# Tuning a nanobody against a DUF2835 family protein

Target, a DUF2835 family protein from Nitrospirota: MPEVRVFLDISAQEFLAYYQGRADAVLARANDGRTVQFPARVLRPFLTRQGIVGEFLIRFDEQQKFVAIQRLHEEAPPSRTSETS

Starting nanobody: QVQLVESGGGLVQAGGSLRLSCAASGFIVSRYLSGWYRQAPGKQRELVAAIEASGSTNYADFVEGRFTISRGNAKNTVYLQMNSLSVEDTAVYYCATLVLVREGIAFRYWGQGTQVTVSS

Here is the predicted structure of the unmutated complex.
Amino acid sequence: MPEVRVFLDISAQEFLAYYQGRADAVLARANDGRTVQFPARVLRPFLTRQGIVGEFLIRFDEQQKFVAIQRLHEEAPPSRTSETS
Amino acid sequence: QVQLVESGGGLVQAGGSLRLSCAASGFIVSRYLSGWYRQAPGKQRELVAAIEASGSTNYADFVEGRFTISRGNAKNTVYLQMNSLSVEDTAVYYCATLVLVREGIAFRYWGQGTQVTVSS
Repeated sequence: MPEVRVFLDISAQEFLAYYQGRADAVLARANDGRTVQFPARVLRPFLTRQGIVGEFLIRFDEQQKFVAIQRLHEEAPPSRTSETS
Repeated sequence: QVQLVESGGGLVQAGGSLRLSCAASGFIVSRYLSGWYRQAPGKQRELVAAIEASGSTNYADFVEGRFTISRGNAKNTVYLQMNSLSVEDTAVYYCATLVLVREGIAFRYWGQGTQVTVSS
């Protein structure tokens, strides 16, 4: 199953404004340089006051349709390797 | 607020012409990739025509030279001139624009759609 890693840095205001304007898809440049498309709505569970920030793993099927997304790393202060929230 | 509003659809006899308009607000439409799509009953939405920020255009094969995509930058509007219409062109036509949020990230926005019905 094809997987890509993307880094996202979308402010809360940007996401809400674009989402409210009938946006249906995000196109993002993956870490390996590929451009991938996935539904904008799948990002909503990751929205915080800081927006949507971090690295994500996105899985697609063989027809390049979105299957799943998960956050790879929690955003944590530097030098705290064992802390969990 | 980003918004796209289509107009110009309606009922037309085969062989006739229509001009669709897609008025954009909240962004400068000429900076981004825009396109017209259509969806007939029971079918998947398909690309009809696209215009890039550069002004370069491309068309689906089924257009066969009958349609022209353009934009009016003073009116912040994208157009689709449709000539020689046939019954197979009956569909809801949607305008879409790919708007950059930041480097490497874009959102695709849609209008509400406008119905085109071609009678024989």

The site spans the target's strand residues L8–I10 and D24–R29 and the helix and loop between them. The binder's CDR3 loop pairs backbone to backbone with the second strand. Numbering is sequential along each chain, not by an antibody scheme. All structures and binding effects here are computed, not measured.

Each variant is made from, and compared with, the incumbent, the best design so far.

## 1. V101H and R108M

Binder V101 rests against target E14 and Y18, while R108 binds target D24, A25 and Q37. Following these substitutions, the complex shows impaired predicted binding. No reliable pose emerges, and neither change can be singled out.

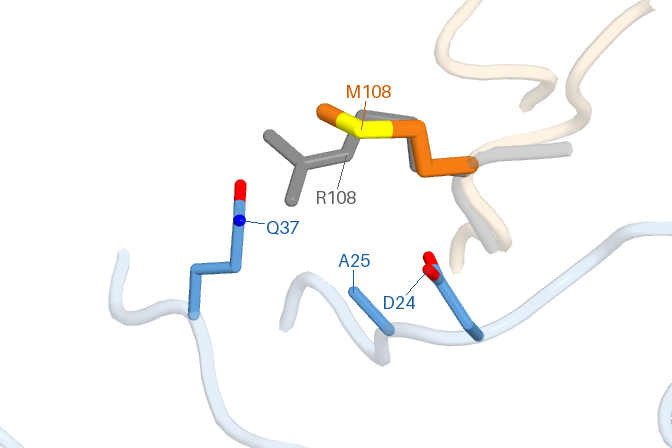
R108M near target D24, A25 and Q37, with the old side chain gray, the new orange and target residues blue. Here and below, any dashes link polar atoms that lie close in one sampled model; the description keeps to bonds found in a majority of the models.

## 2. V101R

Only the valine touching target E14 and Y18 changes. Should V101R be adopted, the target is expected to be held more weakly. The pose is uncertain, but a nonpolar side chain may suit this spot better, despite E14's negative charge.

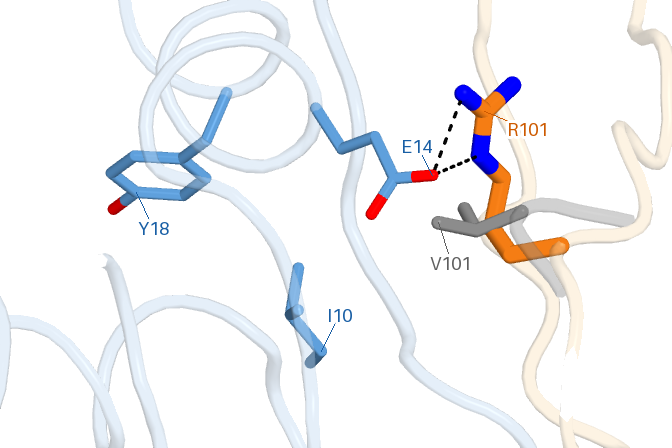
V101R beside target I10, E14 and Y18.

## 3. G104M, I105G, A106V and R108N

Binder G104, A106 and R108 hydrogen-bond to the target backbone, and I105 touches target L8 and I10. So altered, the binder is predicted to bind less readily. It finds no clear placement, perhaps because strand pairing is disturbed.

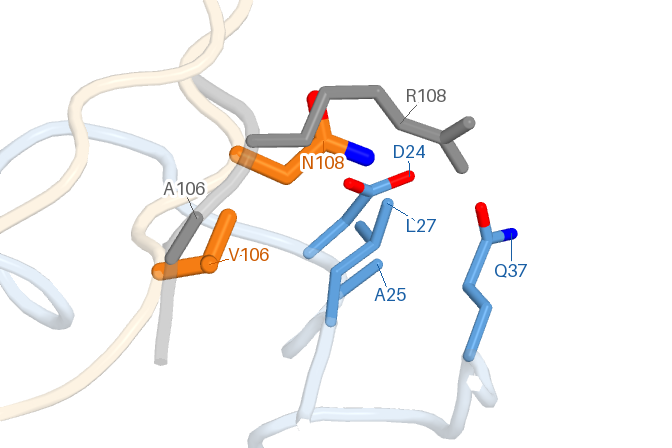
R108N and A106V overlaid on the earlier pose, with target D24, A25, L27 and Q37.

## 4. V101N and F107Y

Binder V101 meets target E14 and Y18; F107 nestles among target I10, F15, Y18, A23 and V26. With both substitutions, predicted binding goes down. The new contacts are unresolved, though adding polar groups to nonpolar positions could be costly.

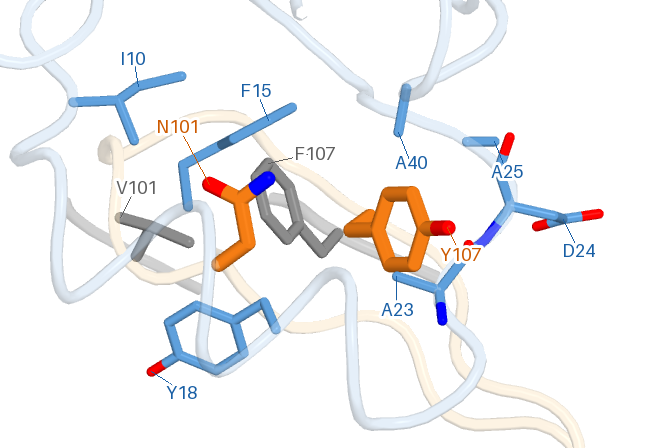
F107Y and V101N overlaid on the earlier pose, with target I10, F15, Y18 and A23.

## 5. F107M

The ring in that hydrophobic target pocket gives way to methionine. If the binder undergoes F107M, its complex is predicted to form far more readily. This becomes the incumbent.

M107 only grazes the pocket. Elsewhere, binder R102 gains a salt bridge to target D9, I105 also reaches D9, and binder V2 hydrogen-bonds to target R22, while some contacts with target Y18 and Q37 disappear. A slimmer, flexible side chain may let the loop settle better.

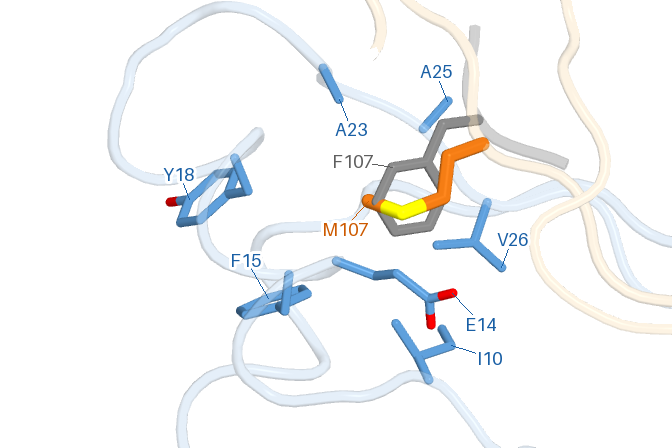
F107M among target I10, F15, Y18, A23 and V26.

## 6. V101N, G104E, A106V and R108N

Binder V101 now brushes target E14, while the other positions pair with the target strand. The model says these substitutions greatly weaken the interface. Without a dependable pose, the cause stays open.

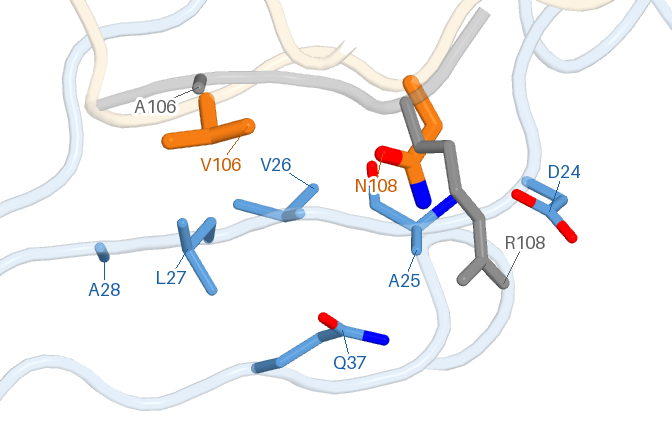
R108N and A106V overlaid on the earlier pose, with target D24–A28 and Q37.

## 7. L100T and M107F

Binder L100 has no lasting target contact, and M107 sits lightly in the pocket. Following these substitutions, the complex shows severely impaired predicted binding. T100 stays unengaged, while F107 refills the pocket and the contacts from binder V2 to target R22 and binder I105 to target D9 vanish. This partly reverses variant 5, making phenylalanine the likelier cause.

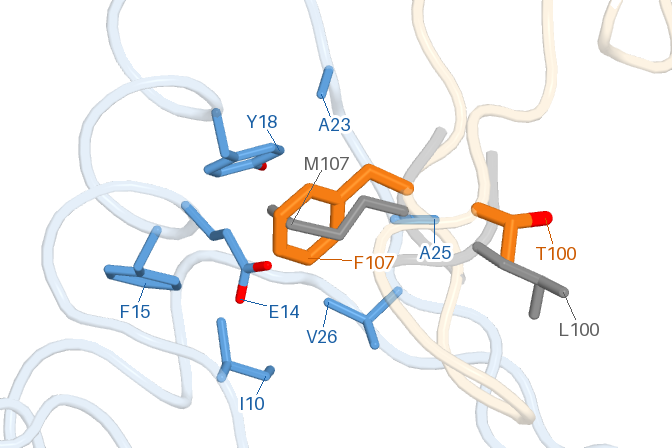
M107F and L100T, with target I10, F15, Y18 and V26.

## 8. A106V

Binder A106 shares a backbone hydrogen bond with target L27. Should A106V be adopted, the target is expected to be held far more weakly. Yet the bond survives, V106 leans on L27, and M107 gains packing against target V26. These contacts do not explain the loss.

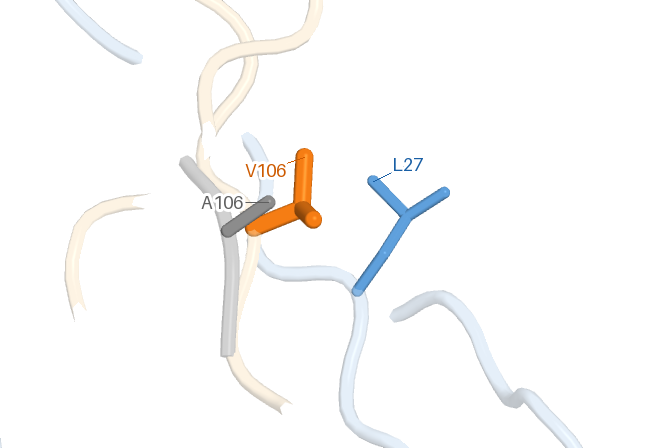
A106V beside target L27.

## 9. R102Y and A106I

Binder R102 forms salt bridges with target D9 and E14, and A106 pairs with target L27. With both replaced, the binder is predicted to bind much less readily. No trustworthy pose results; the lost positive charge and added bulk at 106 are both plausible causes.

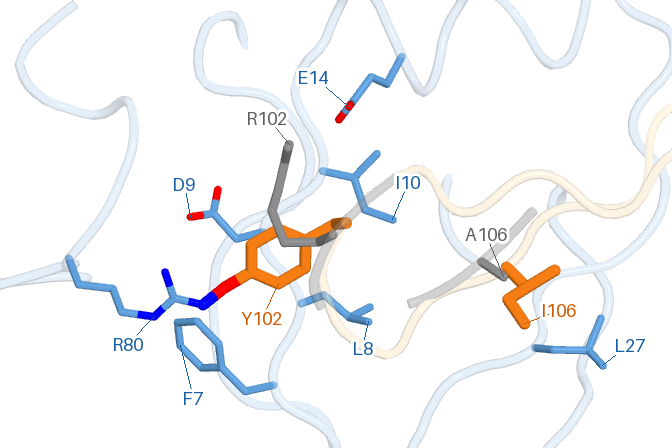
R102Y and A106I, with target D9, E14 and L27.

## 10. G104I

Binder G104 hydrogen-bonds to the backbone of target R29. With G104I, computed binding drops sharply. The complex is poorly defined, suggesting that the loop needs glycine's small size or unusual backbone freedom.

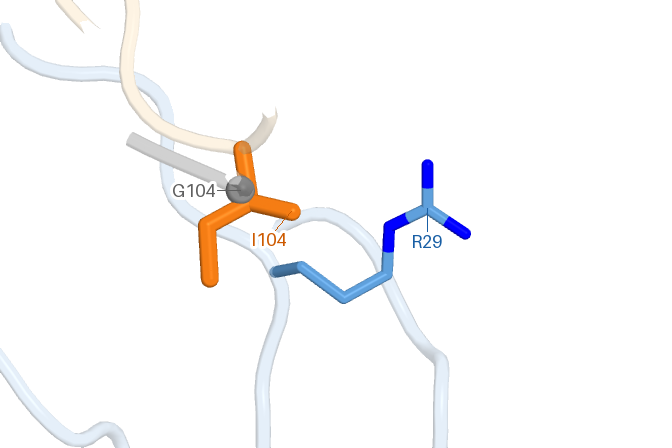
G104I beside target R29.

## 11. R102Q, I105M, M107W and Y109S

Binder R102 bridges target D9 and E14, I105 lies along target L8–I10, M107 skims the pocket, and Y109 covers target A17, R22 and A23. If the binder undergoes these changes, its complex is predicted to form far less readily. Placement is uncertain; lost charge, a crowded pocket and lost aromatic packing could each contribute.

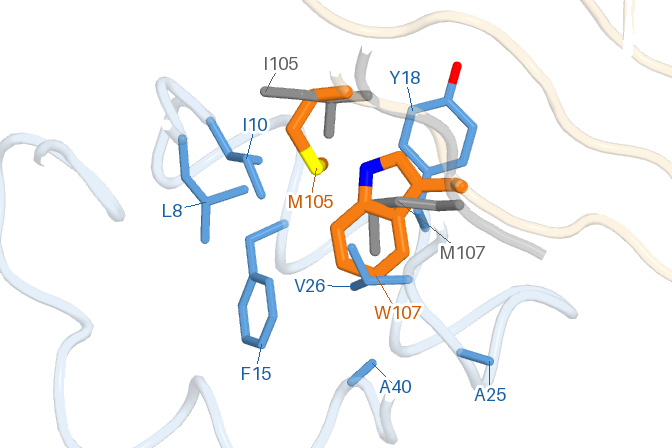
I105M and M107W, with target L8, I10, F15 and Y18.

## 12. R31D and V101L

Binder R31, in CDR1, makes no stable contact, and V101 just reaches target E14. The model says this pair strengthens the interface, and both substitutions join the incumbent.

D31 remains unengaged, while L101 presses against target I10 and E14. Leucine's extra carbon probably extends its nonpolar reach, although a contribution from the charge reversal cannot be excluded.

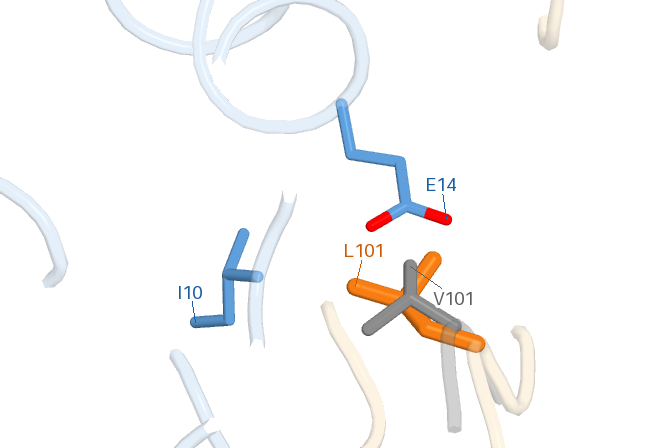
V101L beside target I10 and E14.

## 13. L101V, G104D, R108K and Y109G

Binder L101 touches target I10 and E14, G104 and R108 pair with the strand, and Y109 covers target A17 and A23. Following these substitutions, the complex shows greatly impaired predicted binding. No pose is convincing; reduced packing and the loss of glycine at 104 may both matter.

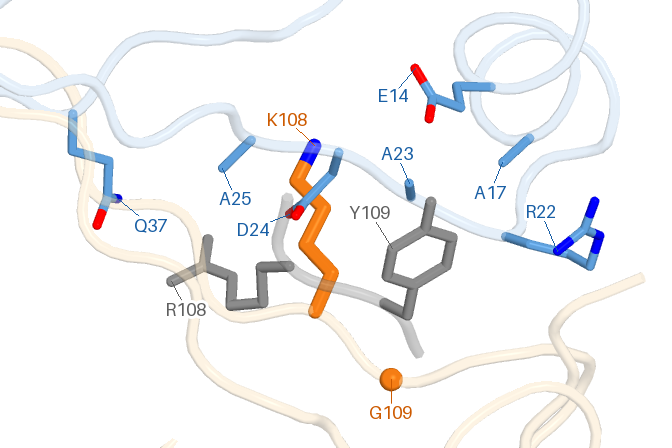
R108K and Y109G overlaid on the earlier pose, with target A17, A23, D24 and A25.

## 14. L101F and R108Y

Binder L101 sits against target I10 and E14, and R108 forms a salt bridge with target D24. Should both aromatics be adopted, the target is expected to be held much more weakly. Their placement is unclear, but the rings may fit poorly, and tyrosine cannot supply arginine's charge.

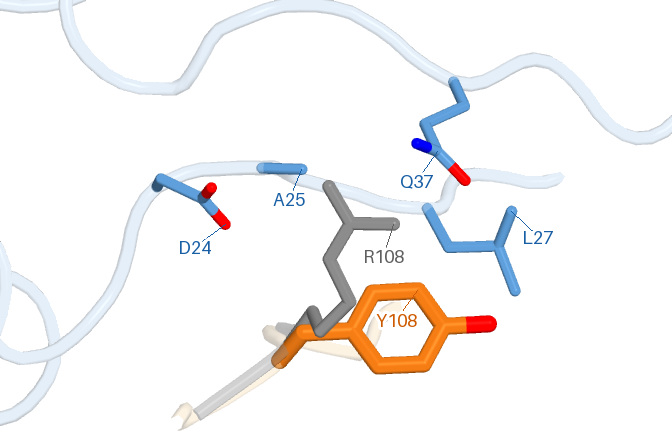
R108Y near target D24, A25, L27 and Q37.

## 15. Y32N, A53P, L98D and I105L

Binder Y32 in CDR1 and A53 in CDR2 lack steady contacts; L98 touches target L27, and I105 lines target L8–I10. So altered, the binder is predicted to bind more readily. All four substitutions enter the incumbent.

N32 and P53 stay off the interface, D98 still touches L27, and L105 now meets target D9 and A28. Binder R108 regains its hydrogen bond to target Q37 but loses its salt bridge to D24 and packing on A25. The loop may sit more comfortably, but no single substitution can be credited.

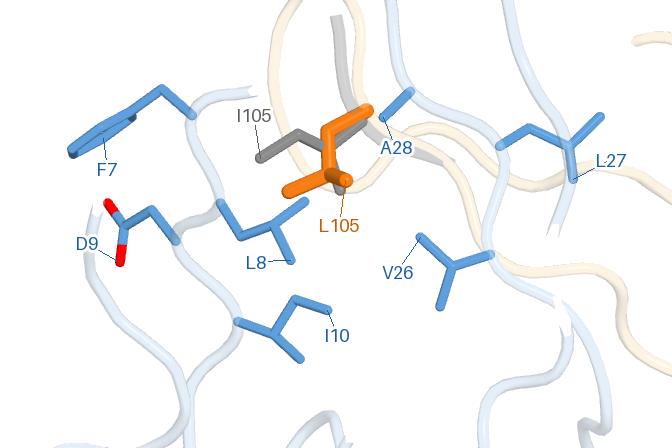
I105L among target L8, D9, I10 and A28.

## 16. R102K, G104W, L105Y and R108L

Binder R102 bridges target D9 and E14, G104 pairs with target R29, L105 touches target D9 and A28, and R108 reaches target Q37. With these substitutions, predicted binding falls steeply.

W104 and Y105 add packing and hydrogen bonds along target F7–I10, and L108 keeps the backbone pairing. However, K102 scarcely reaches the acids, the Q37 bond goes, and binder E103 loses its salt bridge to target R29. Extra packing apparently cannot replace these polar interactions.

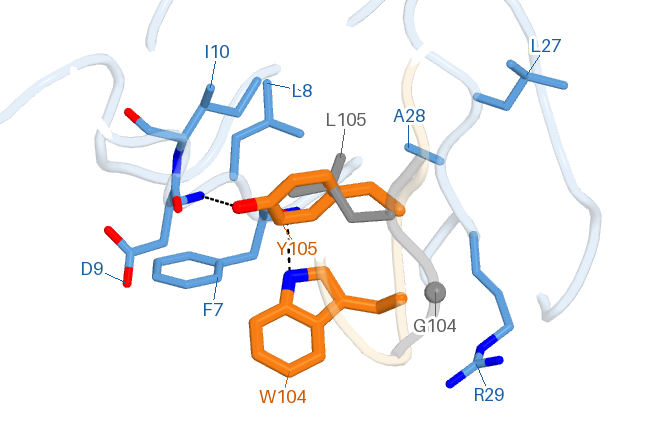
L105Y and G104W, with target F7–I10, A28 and R29.

## 17. L101D

Binder L101 lies against target I10 and E14. If the binder undergoes L101D, its complex is predicted to form much less readily. No settled pose appears; aspartate probably sacrifices hydrophobic contact with I10 and repels E14.

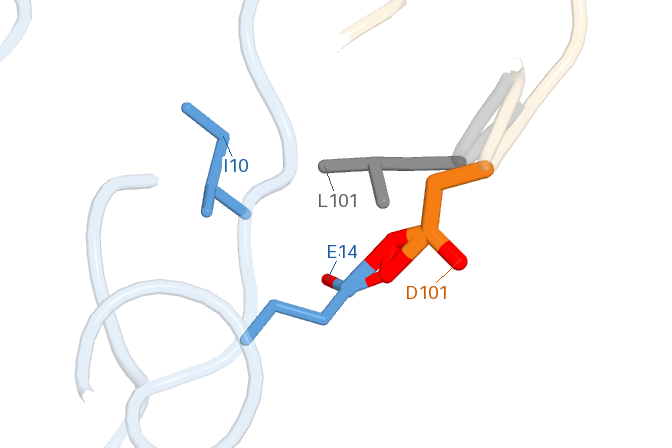
L101D beside target I10 and E14.

## 18. D98G, L101E, R108K and Y109H

Binder D98 touches target L27, L101 meets target I10 and E14, and R108 and Y109 line target R22–A25. The model says these substitutions markedly weaken the interface. The geometry is unresolved, though another acid at 101 echoes variant 17.

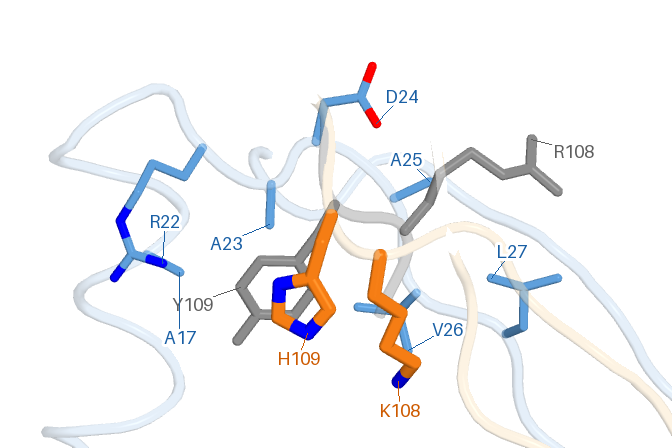
R108K and Y109H overlaid on the earlier pose, with target A17 and R22–L27.

## 19. R102E, L105Y, A106L and Y109M

Binder R102 bridges target D9 and E14, L105 touches target D9 and A28, A106 pairs with target L27, and Y109 covers target A17, R22 and A23. Following these substitutions, the complex shows severely impaired predicted binding.

The pose shifts, adding contacts with target Y18 while separating binder L101 from target I10. Y105 and L106 gain packing, but E102 sits close to target E14, so repulsion likely replaces attraction.

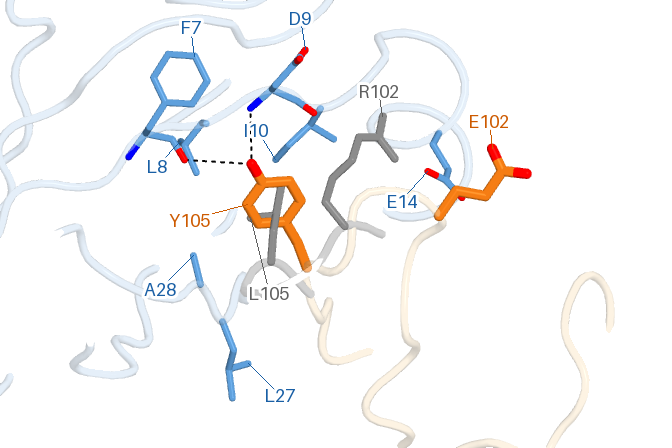
L105Y and R102E, with target D9, I10, E14 and A28.

## What this target wants

The best design is variant 15, predicted to bind far better than the start: QVQLVESGGGLVQAGGSLRLSCAASGFIVSDNLSGWYRQAPGKQRELVAAIEPSGSTNYADFVEGRFTISRGNAKNTVYLQMNSLSVEDTAVYYCATDVLLREGLAMRYWGQGTQVTVSS

It carries R31D, Y32N, A53P, L98D, V101L, I105L and F107M.

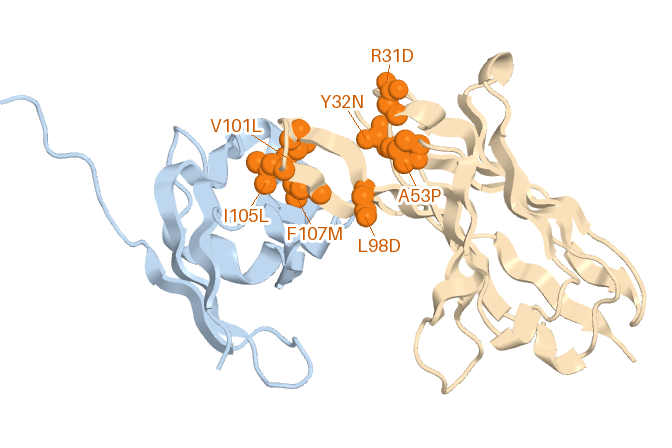
The final complex, with the target pale blue, the binder pale orange and side chains changed from the start as orange spheres.

The predictions favor a CDR3 whose backbone at 104, 106 and 108 pairs with target R29, L27, A25 and D24, flanked by binder Y109 and W110 around target R22–D24. They favor keeping G104 and A106 small, with flexible methionine rather than a ring at 107. Aliphatic leucine appears to suit 101 and 105, although neither was introduced alone. Charges are best left complementary, with binder R102 facing target D9 and E14, and binder E103 facing target R29.

The predictions disfavor charge at 101 and bulk at 104 or 106. Every variant replacing R102, R108 or Y109 also fares worse, though always alongside other substitutions. On this target, added contacts alone do not promise better predicted binding.